Editing a nanobody against a FeoA-like protein

The target is a ferrous iron transporter FeoA-like domain-containing protein from Bacillota. Its site consists mainly of strands and loops, with nonpolar side chains among positively charged ones.

Target sequence: MLPTLSSLSPGQSARVRGLLPGCPMYRRFQDLGLIEGTLVRCLMKSPLGDPKAYLIRGAVIALRKSDSDTVTVDPAADAVPFMPTEQAVPHGAV

Starting nanobody: DVQLQASGGGSVQAGGSLRLSCVASQNISDFDLMGWYRQVPGSQRERVALILGDAPNYAGSVEGRFTISRDNAKNSIYLQMNNLKPEDSAVYYCRAYGANGYWGQGTQVTVSS

In silico complex, binder last:
Amino acid sequence: MLPTLSSLSPGQSARVRGLLPGCPMYRRFQDLGLIEGTLVRCLMKSPLGDPKAYLIRGAVIALRKSDSDTVTVDPAADAVPFMPTEQAVPHGAV
Amino acid sequence: DVQLQASGGGSVQAGGSLRLSCVASQNISDFDLMGWYRQVPGSQRERVALILGDAPNYAGSVEGRFTISRDNAKNSIYLQMNNLKPEDSAVYYCRAYGANGYWGQGTQVTVSS
Repeated sequence: MLPTLSSLSPGQSARVRGLLPGCPMYRRFQDLGLIEGTLVRCLMKSPLGDPKAYLIRGAVIALRKSDSDTVTVDPAADAVPFMPTEQAVPHGAV
Repeated sequence: DVQLQASGGGSVQAGGSLRLSCVASQNISDFDLMGWYRQVPGSQRERVALILGDAPNYAGSVEGRFTISRDNAKNSIYLQMNNLKPEDSAVYYCRAYGANGYWGQGTQVTVSS
């Protein structure tokens, strides 16, 4: 079973692997930049644990588990926080 | 469409406080996520604070100094800004996240050193 966006806790990052077949929001998610290789970060979760808010290419969106489960991710090889203003993340950090 | 009315900006000396308000034209309980952004001329808007339900999240530069809150009964969110610094000077915007993102009109905050 591949991990999905919904597996991220606040503060965690991952890179998008792709969208599951039959994703109802396929085109909308592609337009938001949920494409292979895009770095995404979980910023926060509601007090009930769902929905969660994600940072995607500088934009914030809230997704419920039913939607975030359609986006597969590769676990981040490093845990270096994405810098809020620029790409300061060291290459190759683990 | 949703209308958002931001207010509470003004001029203050460094170390001072201001409280921003954003009133919505419809029930803000319809929006899980709302927030405050700010913009200095010539720059992109930067995220200041978000509130998802009742859970807040802050940009690192304001954490510990700013507090976002939500009052669904008054259709409002607030930003309490304490220990203000000159670098906090900007136009502040509130935002509601629905099917489309909605922005309020800005309110100017000016912090003198």

All structures and binding changes here are computed predictions, not observations. Residues are numbered sequentially along each chain, not by an antibody scheme.

Initially, the binder's CDR2 loop lies against target Met44 and its neighbours, CDR1 meets target Pro51, Ala62 and Arg64, and CDR3 reaches target Val60. Each step edits the working design, meaning the best so far, and only improvements carry forward.

Step 1 makes I51V, L52V, P56I and N57Y in CDR2, and is predicted to perform worse than the working design. Beforehand, binder Leu52 nestles against target Met44, Lys45, Ser46, Pro51 and Lys52, and binder Asn57 also meets Met44. The variant cannot be placed reliably; valine may be too short to replace that leucine.

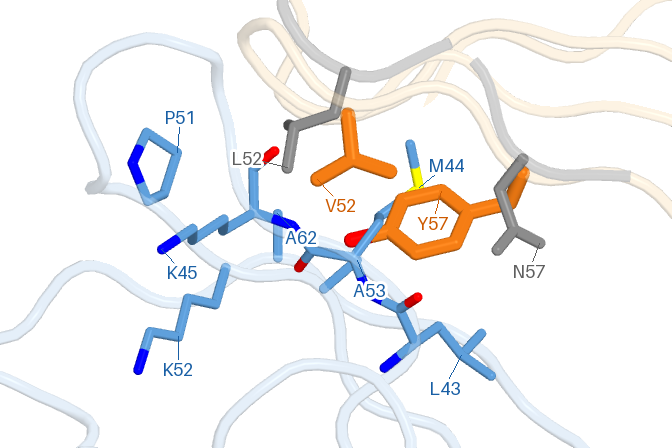
L52V and N57Y are overlaid on the earlier pose near target Met44 and Pro51, with old side chains gray, new ones orange and target residues blue. Here and below, any dashes link polar atoms that lie close in one sampled model; only those that persist from model to model count as bonds in the text.

Step 2 pairs L52Y with Y97R, which, per the model, probably lowers affinity. Binder Tyr97 had rested on target Val60, a nonpolar partner that may suit arginine poorly. With no dependable pose, either edit could be responsible.

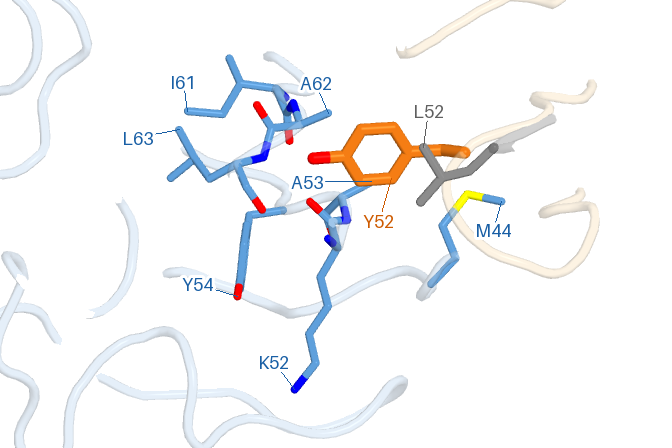
L52Y is overlaid on the earlier pose near target Met44 and Ala53.

Step 3 tries L50Y, L52Y, A55L and N57R: a predicted loss in affinity. The original side chains together cover target Met44 through Pro47. All four grow, so crowding is plausible, although the new contacts are uncertain.

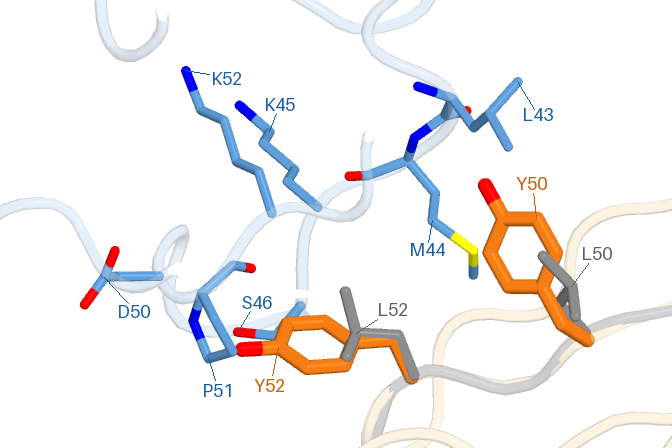
L52Y and L50Y are overlaid on the earlier pose near target Met44 and Lys45.

Step 4, with D32F, L33Q, L52I and N57W, does worse than the working design in the prediction. Binder Asp32 had formed a salt bridge with target Arg64, and binder Leu33 had touched target Ala62. No clear pose emerges, but phenylalanine cannot supply the bridge's negative charge.

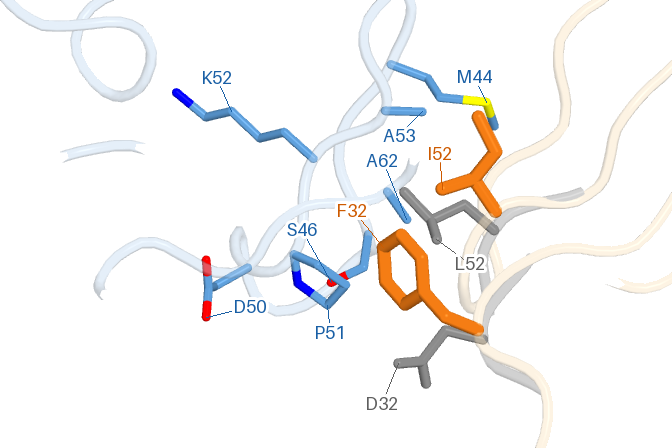
L52I and D32F are overlaid on the earlier pose near target Met44 and Pro51.

Step 5 combines D32L, L33I, L50V and L52A, and the model suggests weaker binding. The edits remove the charge facing target Arg64 and shorten two side chains on target Met44. Either change might explain why the binder finds no definite placement.

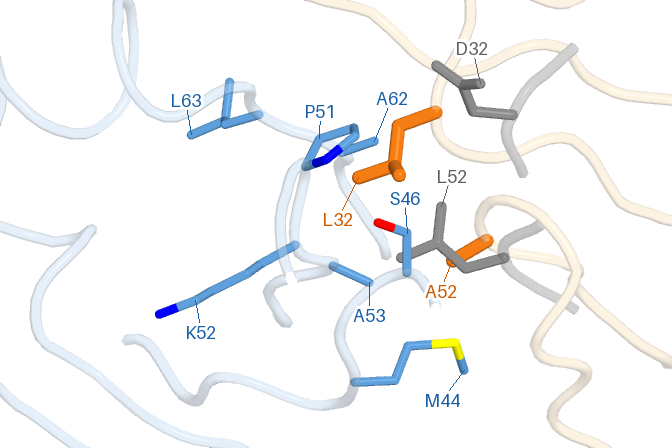
L52A and D32L appear with target Met44, Pro51 and Ala62.

Step 6 tests L52V and A55L: a loss in computed affinity. Binder Ala55 had sat against target Pro47. The new arrangement is unclear, but leucine may be too bulky there, while valine may underfill the space binder Leu52 leaves.

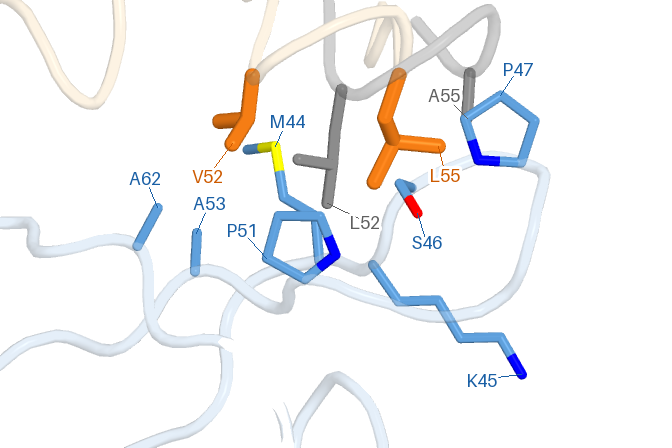
L52V and A55L appear with target Met44 and Pro47.

Step 7 makes L33I, L50D and P56L, and is predicted to fall behind the working design. Binder Leu50 had leaned on target Met44. Burying a charge against methionine is likely costly, though there is no trustworthy pose to confirm this.

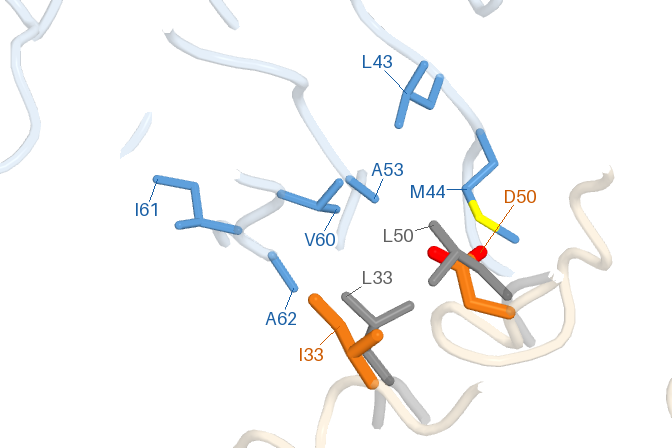
L33I and L50D are overlaid on the earlier pose near target Met44 and Ala62.

Step 8 brings L52G, D54G and A55S, which probably reduce affinity, according to the model. Glycine strips away the binder side chain spanning target Met44 to Pro51, and two new glycines may loosen CDR2. The variant's contacts are unresolved.

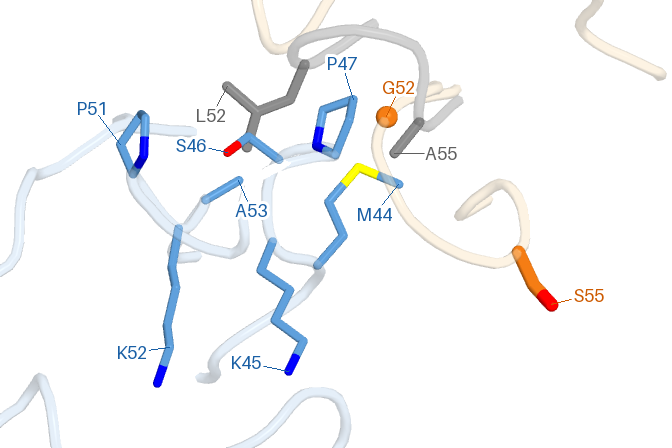
L52G and A55S appear with target Met44, Pro47 and Pro51.

Step 9 tries L52I, A55G and Y97W: essentially no change in predicted affinity. Binder Ile52 keeps leucine's partners, while Gly55 only grazes target Met44 and Pro47. Binder Trp97 stays on target Val60 and adds a hydrogen bond to its backbone. Gain and loss may cancel, and the starting sequence remains the working design.

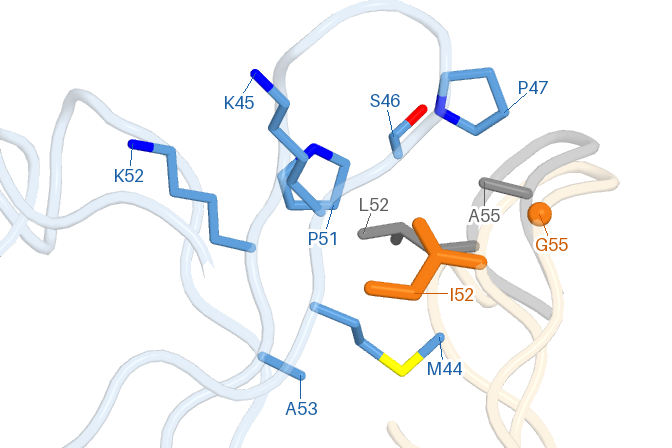
L52I and A55G appear with target Met44, Pro47 and Pro51.

Step 10, with D32K, L33F, L50D and L52M, is modelled as worse than the working design. The pose is doubtful, but lysine could repel target Arg64, and aspartate again replaces a nonpolar partner of target Met44.

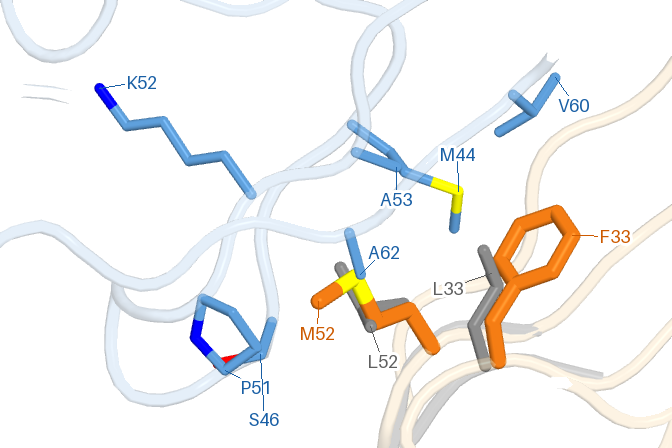
L52M and L33F are overlaid on the earlier pose near target Met44 and Ala62.

Step 11 pairs L52M with D54S, which, per the model, probably boosts affinity. Binder Met52 retains leucine's contacts and also reaches target Ala53, while binder Ser54, like the aspartate before it, only brushes target Pro47. The longer, flexible methionine may fit this surface more fully, although neither edit is tested alone. Both enter the working design.

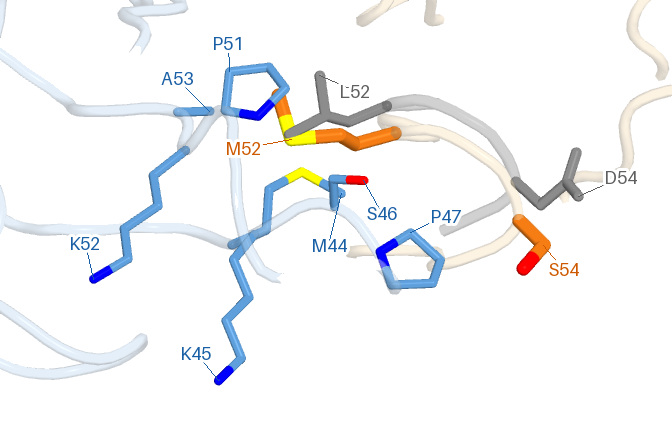
L52M and D54S appear with target Met44, Pro47 and Ala53.

Step 12 tests L50I, M52W, G53F and A59H: a large predicted loss in affinity. In the working design, binder Leu50 touches target Met44 and Val60, and binder Gly53 skims target Pro47. The variant has no convincing pose, perhaps because rings at binder positions 52 and 53 cannot fit.

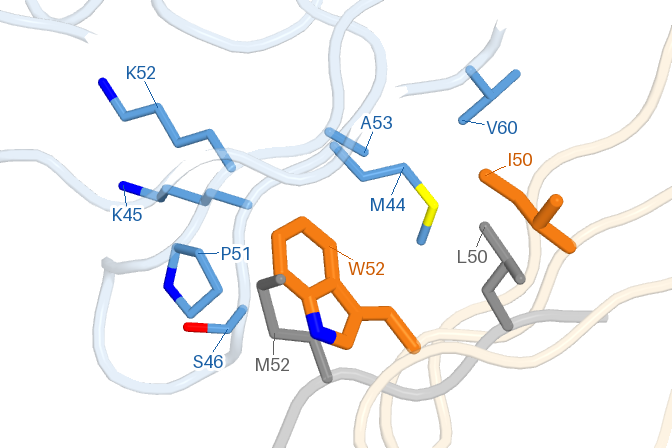
M52W and L50I appear with target Met44, Ala53 and Val60.

Step 13 makes M34L, N100R and G101S, and is predicted to outperform the working design. None of these CDR1 and CDR3 positions holds a lasting target contact before or after. The pose shifts, and binder framework residue Arg47 gains a salt bridge with target Glu86, so the benefit appears indirect. All three edits are kept.

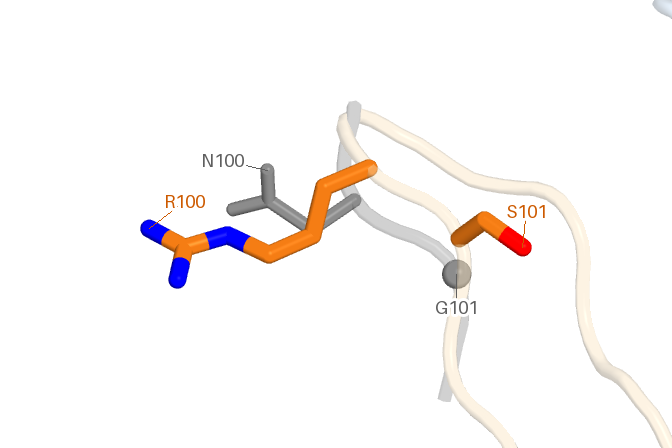
N100R and G101S appear with no target residue close enough to draw.

Step 14 combines L33I, I51V, M52K and Y97K, and the model suggests sharply lower affinity. Lysines replace the binder's contacts with target Met44, Ala53 and Val60. No reliable pose results, and positive charge plausibly suits neither these nonpolar residues nor their basic neighbours.

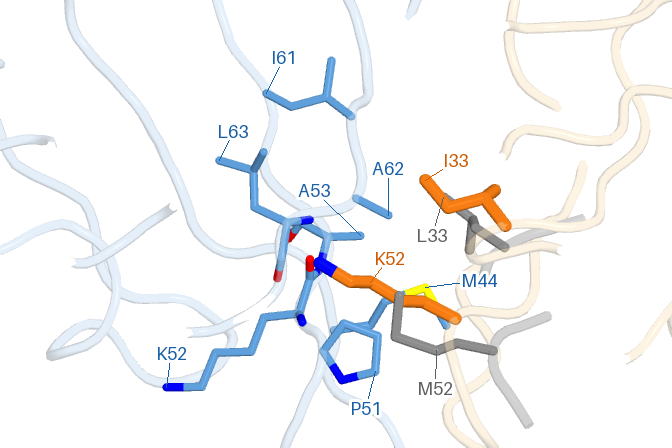
M52K and L33I are overlaid on the earlier pose near target Met44 and Ala62.

Step 15 tries D32T, S54K, A55P and A99K: a large loss in computed affinity. Binder Thr32 still meets target Pro51 but lacks the bridge to Arg64. Binder positions 54 and 55 leave target Pro47, and position 99 trades a faint contact with target Arg28 for one with Val94. The pose shifts, and binder Leu33 and Tyr97 lose their packing, suggesting disruption beyond the edited positions.

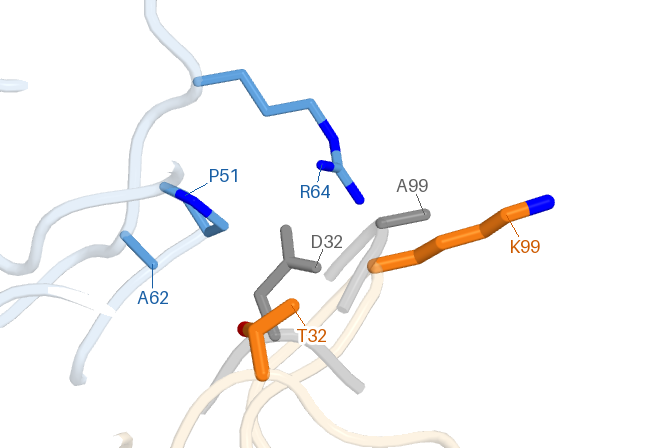
D32T and A99K appear with target Pro51, Ala62 and Arg64.

Step 16, with D32Q, L33F and N57E, fares far worse than the working design in the prediction. Glutamine removes the charge paired with target Arg64, phenylalanine may crowd target Ala62, and glutamate puts charge where the binder met target Met44. The uncertain pose leaves these explanations open.

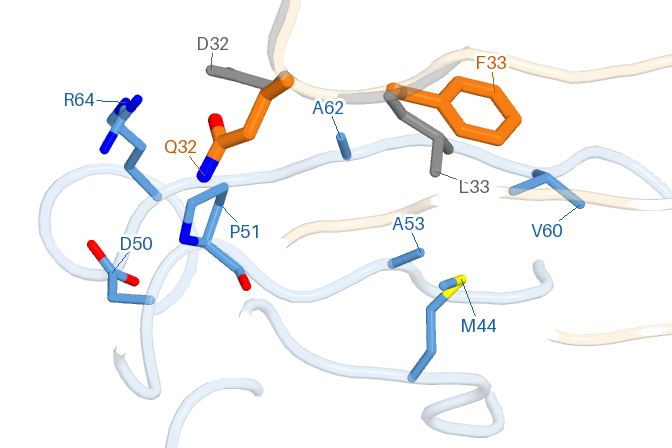
L33F and D32Q are overlaid on the earlier pose near target Ala62 and Arg64.

Step 17 pairs M52F with S54W, which probably weakens binding greatly, according to the model. The new contacts cannot be assigned. A rigid ring may fail to follow methionine's path to target Ala53, and tryptophan may be too large beside target Pro47.

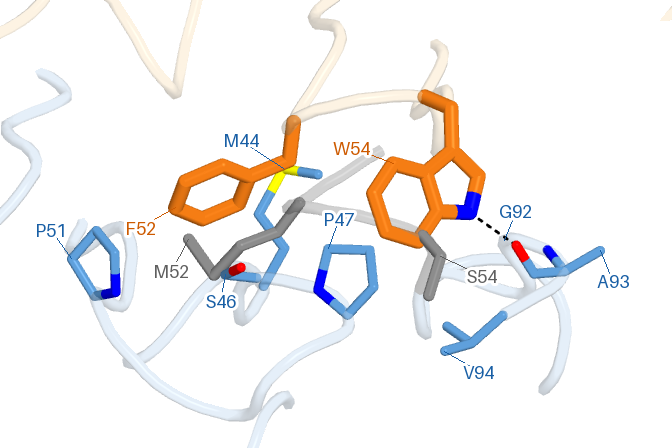
M52F and S54W appear with target Met44, Pro47 and Pro51.

Step 18 tests S29N, A55S, P56T and G98S: a predicted gain in affinity. Binder Ser55 exchanges alanine's packing against target Pro47 for a hydrogen bond to the target's Lys45 backbone. Binder Thr56, like proline, only grazes target Met44, and positions 29 and 98 still make no stable contact. Elsewhere, binder Arg95 gains a hydrogen bond to the target's Val60 backbone, while binder Tyr97 leaves Val60 for target Ile61 and hydrogen bonds to target Arg28. Binder Leu33 loses target Ala62, and the bridge to target Glu86 disappears. The new hydrogen bonds may outweigh these losses, but no single edit can be credited. All four are kept.

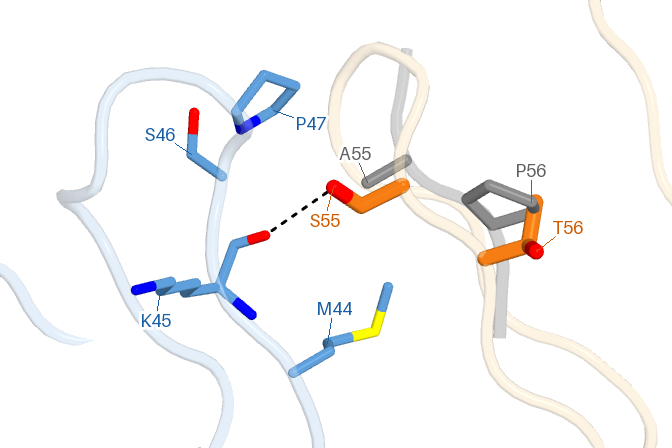
A55S and P56T appear with target Met44, Lys45 and Pro47.

The best design overall carries S29N, M34L, L52M, D54S, A55S, P56T, G98S, N100R and G101S, and is predicted to bind far better than the start.

Final nanobody: DVQLQASGGGSVQAGGSLRLSCVASQNINDFDLLGWYRQVPGSQRERVALIMGSSTNYAGSVEGRFTISRDNAKNSIYLQMNNLKPEDSAVYYCRAYSARSYWGQGTQVTVSS

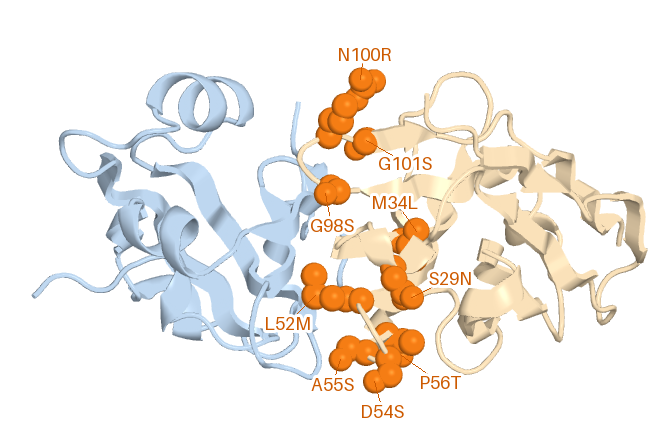
The final complex shows the target in pale blue, the binder in pale orange and side chains that differ from the start as orange spheres.

The predictions favor a binder that covers target Met44 with nonpolar, nonaromatic side chains: leucine at position 50 and methionine at 52, the latter reaching target Ala53. Leucine and isoleucine also appear tolerated at 52. Beside this patch, they favor an acidic binder Asp32 opposite target Arg64; every variant replacing it does worse, though always alongside other edits.

Hydrogen bonds complete the favored interface. The binder's small polar Ser55 and Asn57 engage the target backbone at Lys45 and Leu43, and binder Arg95 does so at Val60. Binder Tyr97 lies on target Ile61 and Ala62 and, along with the backbone of binder Ala99, bonds to target Arg28.

The predictions argue against short, aromatic or charged side chains at binder position 52, aspartate at 50, bulky or charged residues at 57, and positive charge at 97. Because every step combines edits, these are trends rather than isolated effects: L52M and A55S each occur in both a losing variant and an improved one.